Client: What does the starting design look like, and how does it sit on its target, a bacterial BrnT family toxin?

Target sequence: MRVTRNEAKNTANQKKHGVSFEDAQELLLSDGLHLVIFDEEHSLDEDRFISIGPIRRGLVLVVWTERDAERVRIISARWATPTERHIFHAHIGSQK

Starting nanobody: EVQLVESGGGLVQAGGSLRLSCVASGIDLGDYEIAWYRQPPGNERDWVATIHAEETYYADSVKGRFTVSRDNAKNTLYLQMNSLEPEDTATYYCWDIYHQIWGQGTLVTVSS

Co-folded model of the target and the binder:
């Protein structure tokens, strides 16, 4: 799987949120349990997904799209909010 | 090898208090987000509370009654449970979010 990203957006995202697209890639390439949500409302032209899960530095939310079976593109990344942490933990609690 | 071991469970009357411990080995607890979960008899696990760095978060059902704290010197996480209710009856687990490691659990029974 290849992860693509816009470096100007990566810089802006890092300034705004304190999370780099390198951090986001750590989540997307991990084998651990995380929550993946299909963002139906924003998936008109391309499939858009939201991942919530852990990296070494904390719990992140990553917005990404699927180009094809081999390629995904990071749109944005940020630290999870308290509500999103609750959703993630509820999801994990329902797993076996 | 990362291990988490819970203790401090037992039988307590409604309105009572109990403190649970989670002792870690193989990691420094202060470096990771660790959560308390509970599994009521015959039900799924419910999230209870989380600590990350110096920030704590609580489920609505326990907010104001339960407190998470950490003792880095003992590499131990605590869950102080006050004003216990029969609905708090469950096996309590600690969980390392990054390594995704569960402890064995400690049973808390709250009698009315």
């Amino acid at each position: 799987m290849r992860v693509t990203r816009n470096e100007a957006k990566n810089t802006a995202n890092q300034k705004k949120h304190g999370v780099s697209f390198e951090d986001a890639q750590e989540l997307l390439l991990s084998d651990g349990l995380h929550l993946v949500i299909f963002d139906e409302e924003h998936s008109l032209d391309e499939d858009r997904f939201i991942s919530i899960g852990p990296i070494r530095r904390g719990l992140v939310l990553v917005v990404w799209t699927e180009r094809d079976a081999e390629r995904v593109r990071i749109i944005s990344a940020r630290w999870a909010t308290p509500t999103e942490r609750h959703i993630f933990h509820a999801h994990i609690g329902s797993q076996k | 090898e990362v291990q988490l071991v819970e203790s401090g469970g037992g039988l307590v009357q409604a309105g009572g208090s109990l403190r649970l411990s989670c002792v870690a080995s193989g990691i420094d607890l202060g470096d990771y987000e660790i959560a308390w979960y509970r599994q009521p008899p015959g039900n799924e696990r419910d999230w209870v509370a989380t600590i990350h760095a110096e920030e704590t978060y609580y489920a609505d059902s326990v907010k104001g009654r339960f407190t998470v704290s950490r003792d880095n010197a003992k590499n131990t996480l605590y869950l102080q449970m006050n004003s216990l209710e029969p609905e708090d009856t469950a096996t309590y687990y600690c969980w390392d979010i990054y390594h995704q490691i569960w402890g064995q659990g400690t049973l808390v029974t709250v009698s009315s």

Consultant: The structures here are computed, not measured, and each change's effect is inferred from how a prediction model rates the interface. Numbering is sequential along each chain, with no antibody scheme.

The nanobody's framework residues Y37, W47 and W102, with W95 of CDR3, lie against the target's helical stretch around H86, F88, H89 and I92. Further along CDR3, I97, Y98 and Q100 reach target P54, I55, R56 and L33. In CDR1, E33 forms a salt bridge with target R85.

Client: The first candidate has T50D and Y57W in CDR2. T50 hydrogen-bonds to target H89, and Y57 rests on target P82 and R85. What happens?

Consultant: Computed binding goes up, making this the running best. D50 keeps the hydrogen bond and adds a salt bridge to target R85, while W57 lies against that same arginine. An acid and a broad aromatic ring both suit its positive charge, though their contributions can't be separated. Elsewhere, binder Y98 gains a hydrogen bond to target E26.

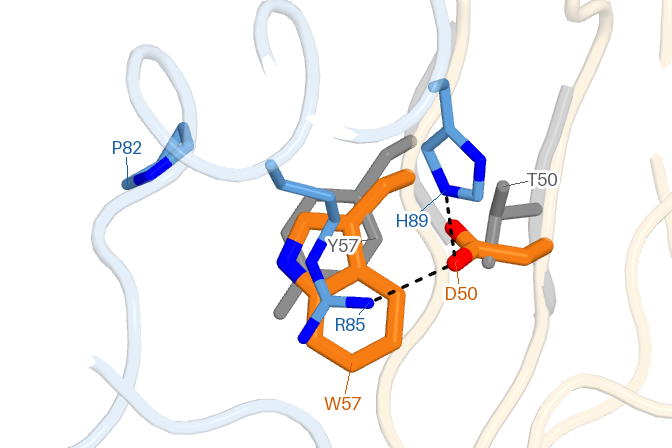
T50D and Y57W near target P82, R85 and H89, with old side chains in gray, new ones in orange and target residues in blue. Here and below, any dashes link polar atoms that lie close in one sampled model; a bond that most other predictions lack is treated as absent in the text.

Client: What about W95D with I97M? W95 touches target F88 and I92, and I97 touches target P54 and F88.

Consultant: The predicted effect is strongly negative, and the model finds no reliable placement for the nanobody. A small, charged aspartate is probably a poor substitute for tryptophan against this hydrophobic patch, but the methionine may contribute too.

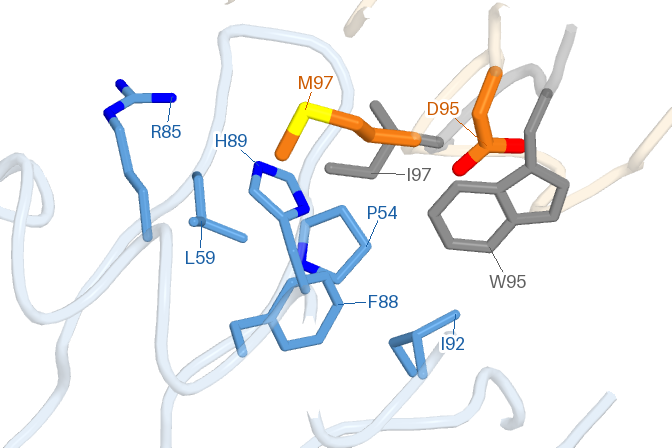
W95D and I97M with target P54, F88, H89 and I92.

Client: Next come G30E, H52F and I97V. G30 has no lasting contact, H52 leans on target R57, and I97 meets target P54 and F88.

Consultant: These are predicted to boost binding, and all three enter the running best. F52 covers target G58 as well as R57, the shorter V97 keeps only target P54, and E30 makes no consistent contact. Wider packing by phenylalanine is a plausible reason, although no change is isolated.

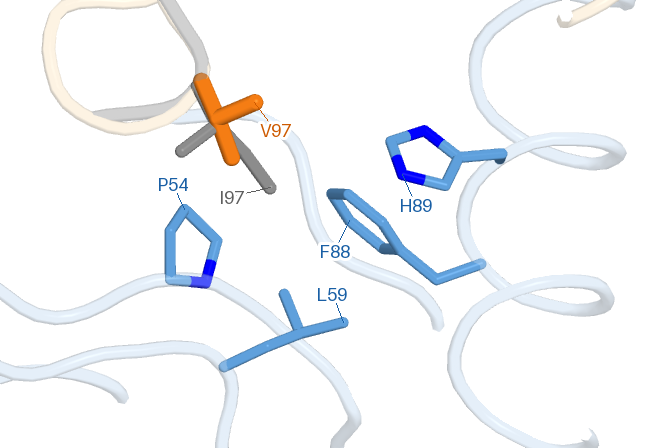
I97V with target P54, L59, F88 and H89.

Client: And A35T with Y98G? A35 grazes target H89, while Y98 hydrogen-bonds to target E26 and lies against I55 and R56.

Consultant: Computed binding drops sharply, with no trustworthy pose. Glycine removes both the ring and its hydroxyl, and loosens the CDR3 backbone. That could explain the loss, as could crowding from the threonine.

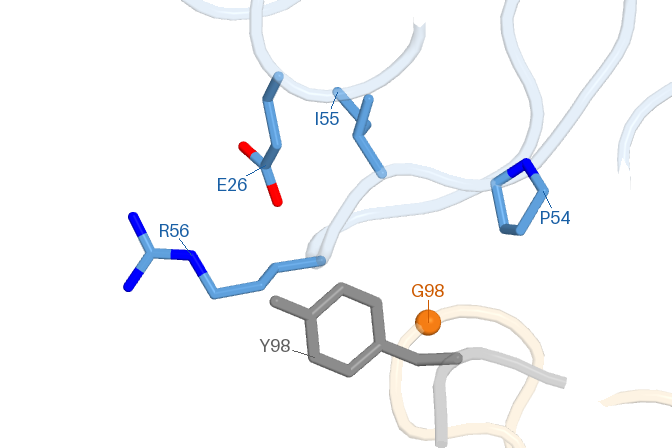
Y98G with target E26, P54, I55 and R56.

Client: Suppose Y98S comes with A35P and D50E. Besides those contacts of Y98 and A35, this involves D50's bonds to target R85 and H89.

Consultant: That is expected to be a much weaker binder, and its position is uncertain. Serine has a hydroxyl but lacks tyrosine's reach and surface. Proline may also distort the nanobody's strand, and glutamate lengthens the acid at 50, so there are several suspects.

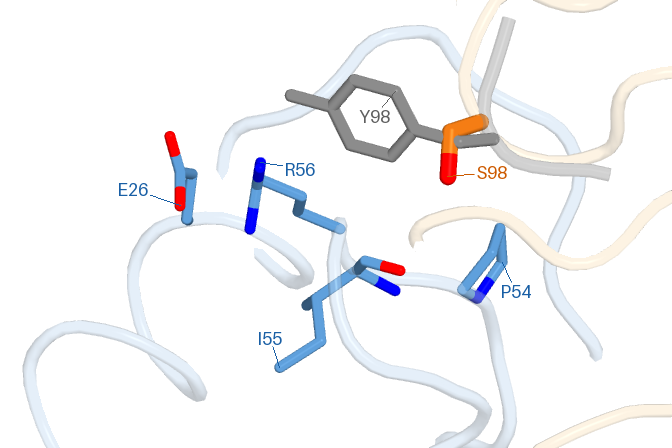
Y98S with target E26, P54, I55 and R56.

Client: How about Y32R and Y98W? Y32 touches and hydrogen-bonds to target R56, and Y98 spans target E26, I55 and R56.

Consultant: The pair is predicted to diminish binding. W98 preserves the tyrosine's contacts, including the hydrogen bond, and adds target P54. R32, however, brings a positive charge close to target R56. Repulsion seems the likelier cause, though tryptophan isn't cleared.

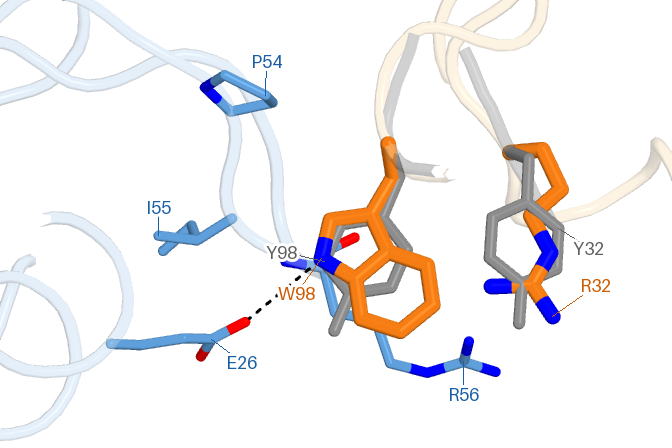
Y32R and Y98W with target E26, P54, I55 and R56.

Client: Another candidate has E33D and Y98D, changing the salt bridge partner of target R85 and the ring beside target E26, I55 and R56.

Consultant: It is predicted to be highly deleterious, and no dependable complex emerges. D33 keeps the charge but may be too short for the bridge. D98 gives up the ring and could put an acid near the target's acidic E26.

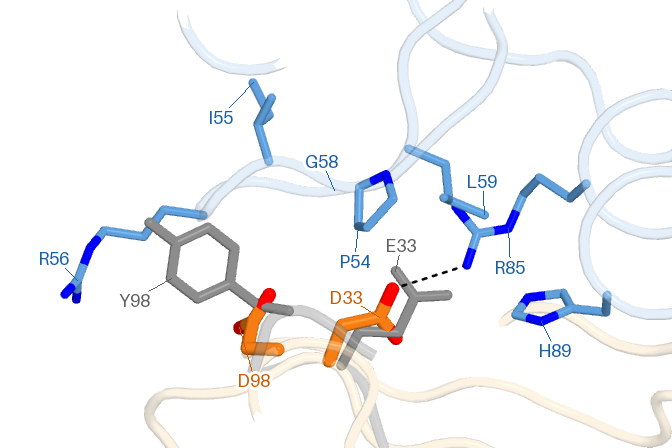
E33D and Y98D with target I55, R56, R85 and H89.

Client: What if D50T and W57Y restore the original residues? D50 currently bonds to target R85 and H89, and W57 rests on R85.

Consultant: Computed binding goes down. T50 still hydrogen-bonds to target H89 and Y57 regains target P82, but the salt bridge from position 50 is gone. Binder F52 also loses target R57. This supports the D50 and W57 pair in a second setting, without showing which matters more.

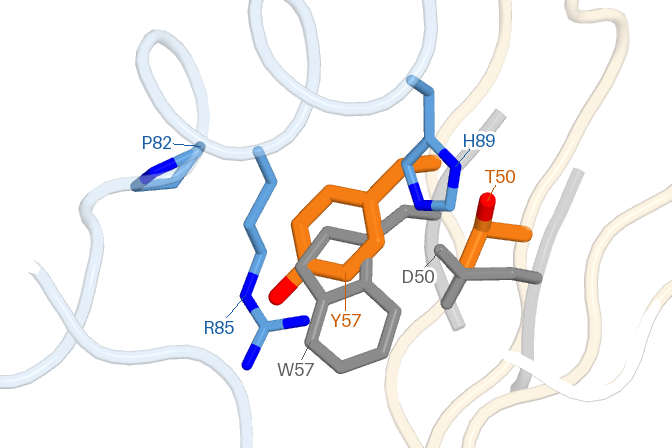
D50T and W57Y with target P82, R85 and H89.

Client: Take D31W and W57E. D31 only brushes target R56, and W57 lies on target R85.

Consultant: The predicted effect is large and negative, leaving no credible pose. Glutamate might seem a natural partner for arginine, but target R85 already has two acids from the binder, and a third may be worth less than a ring. The bulky W31 could equally be responsible.

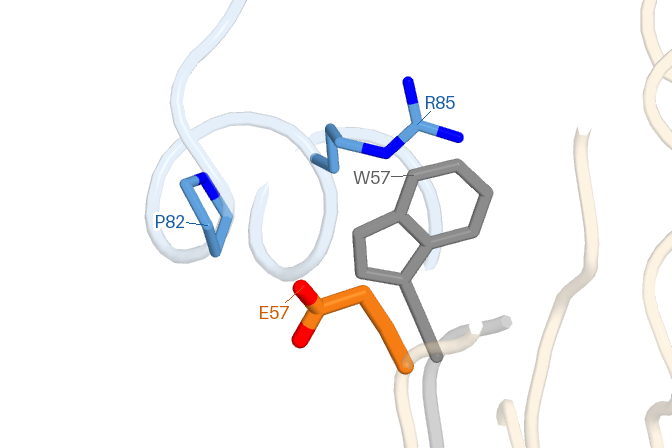
W57E with target P82 and R85.

Client: And D50E, W57I and Y98N together? The first two old residues meet target R85, D50 also meets target H89, and Y98 meets target E26, I55 and R56.

Consultant: Computed binding falls steeply, and the model can't settle on an arrangement. Two aromatic faces disappear while the acid grows longer, so both contact regions are probably disturbed.

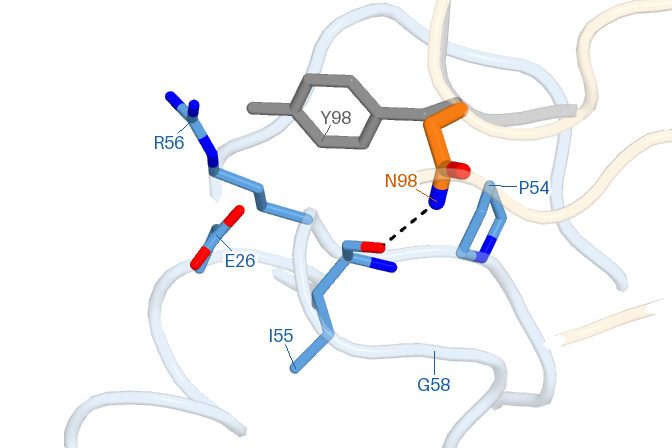
Y98N with target E26, I55 and R56.

Client: What about E33Y with D50T and W57Y? All three old residues engage target R85, the two acids through salt bridges.

Consultant: This is expected to bind far more weakly, with no well-defined pose. The two reversions alone cost less on the same running best, so E33Y accounts for the further loss in this setting. The likely reason is that neither acid remains to pair with target R85.

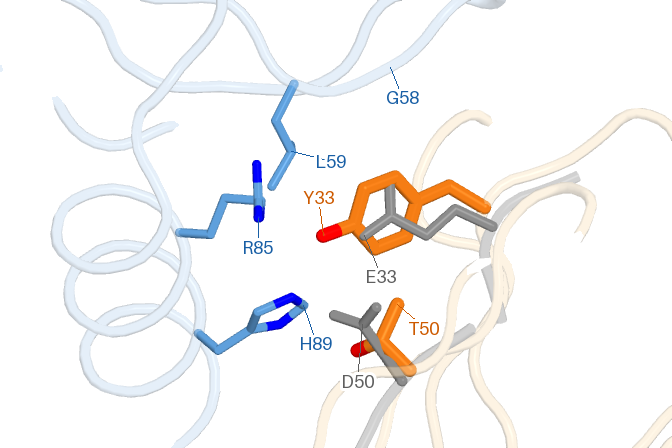
E33Y and D50T with target L59, R85 and H89.

Client: Consider D31W with Q100L. D31 skims target R56, while Q100 touches target G32 and L33 and hydrogen-bonds to L33's backbone.

Consultant: The combination is predicted to diminish binding greatly, and the placement is unreliable. Leucine's side chain cannot make that hydrogen bond. But D31W also appeared in an earlier large loss, so Q100's importance remains uncertain.

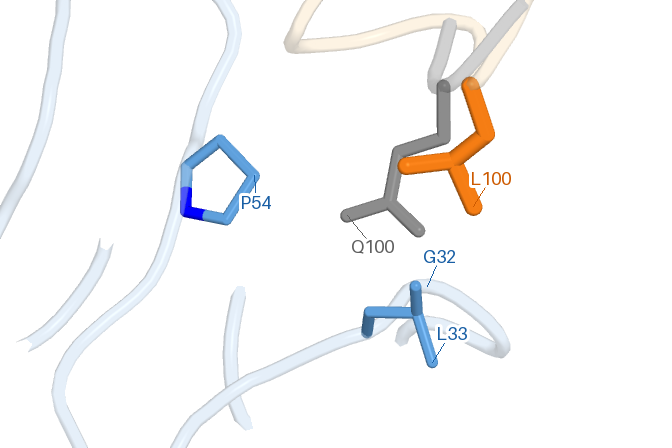
Q100L with target G32, L33 and P54.

Client: Then there are D31Y, Y32Q and W95I. D31 is at the edge of target R56, Y32 hydrogen-bonds to it, and W95 covers target F88 and I92.

Consultant: Here the predicted effect is negative. Y31 and I95 make no lasting contact, and Q32 hardly reaches target R56. Binder Y37 and W102 also lose target I92. Isoleucine may be too small to fill this hydrophobic patch, though the CDR1 changes could share the blame.

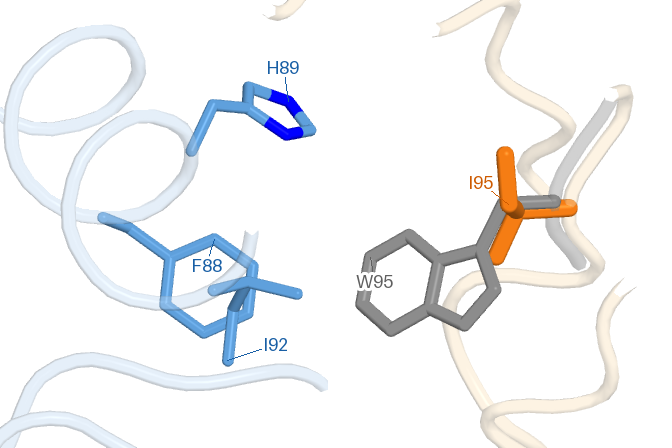
W95I with target F88, H89 and I92.

Client: How do Y32M, Y58F and V97P fare? Y32 bonds to target R56, Y58 just reaches target H86, and V97 sits on target P54.

Consultant: Computed binding goes down a long way. M32 loses its target contact, while F58 and P97 keep theirs. Farther off, binder R45 and W102 lose target G93 and I92, respectively. Proline may reshape CDR3 and shift the framework, but the local contacts don't settle the cause.

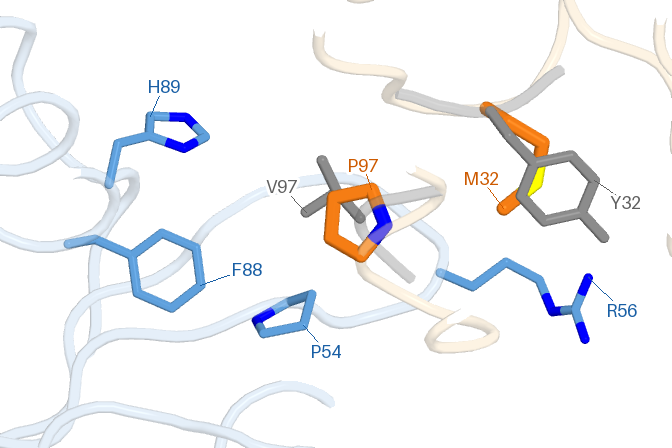
Y32M and V97P with target P54, R56 and F88.

Client: What do Y32E and H99R do? Y32 rests against target R56 and hydrogen-bonds to it, and H99 has no consistent contact.

Consultant: They are predicted to be beneficial, and this candidate becomes the running best. Neither new residue touches the target steadily, so contacts don't explain the gain. A longer-range attraction between E32 and target R56 would fit the earlier loss with R32, but that is conjecture.

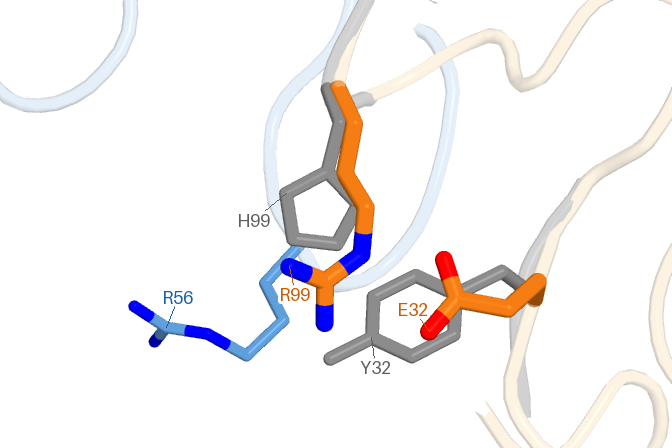
Y32E and H99R with target R56.

Client: And D50E, F52W and Y98F? D50 bonds to target R85 and H89, F52 covers target R57 and G58, and Y98 meets target E26, I55 and R56.

Consultant: These are predicted to be strongly deleterious. E50 and W52 retain the old contacts, and F98 still lies against target I55 and R56, but its hydrogen bond to target E26 is missing. Binder R45 also loses target G93. The absent hydroxyl may matter, as may strain from the two larger side chains.

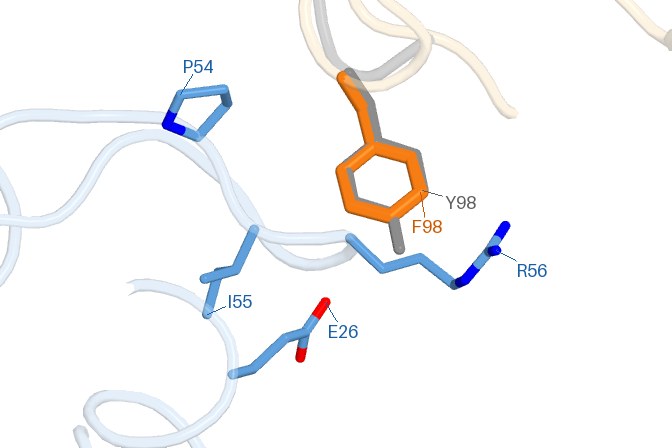
Y98F with target E26, P54, I55 and R56.

Client: Which design comes out best overall?

Consultant: The one carrying G30E, Y32E, T50D, H52F, Y57W, I97V and H99R. It is expected to be a much stronger binder than the starting design, though its predicted interface is only moderately confident.

Final sequence: EVQLVESGGGLVQAGGSLRLSCVASGIDLEDEEIAWYRQPPGNERDWVADIFAEETWYADSVKGRFTVSRDNAKNTLYLQMNSLEPEDTATYYCWDVYRQIWGQGTLVTVSS

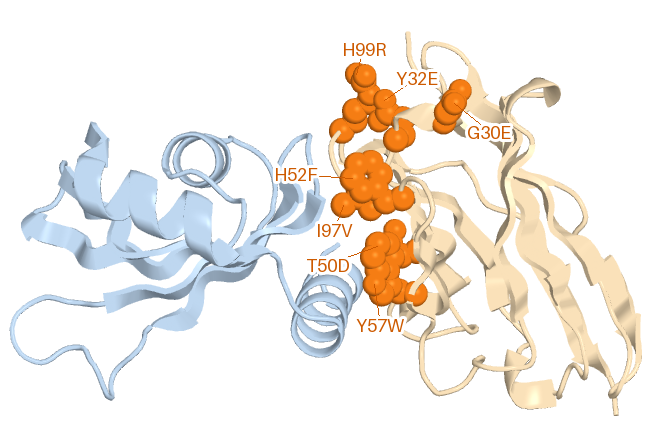
The whole final complex, with the target pale blue, the binder pale orange and side chains that differ from the start as orange spheres.

Client: So what does this target want from a binder?

Consultant: The predictions favor two acids and an aromatic ring around target R85, supplied by binder E33, D50 and W57. D50 and Y37 hydrogen-bond to target H89, and W47 packs beside them. The target's F88 and I92 suit large hydrophobic rings, with binder W95 on both and W102 on I92.

They also favor binder Y98, whose ring meets target I55 and R56 while its hydroxyl reaches target E26. Binder F52 covers target R57 and G58, a compact V97 fits target P54, and Q100 bonds to the backbone of target L33.

They argue against stripping the acids from target R85, shrinking binder W95, losing the ring or hydrogen bond at 98, or placing a positive charge near target R56. Glutamate at binder position 50, tryptophan at 31, and proline at 35 or 97 appear only in large predicted losses. Since the changes always come in groups, these preferences are firmer for combinations than for single residues.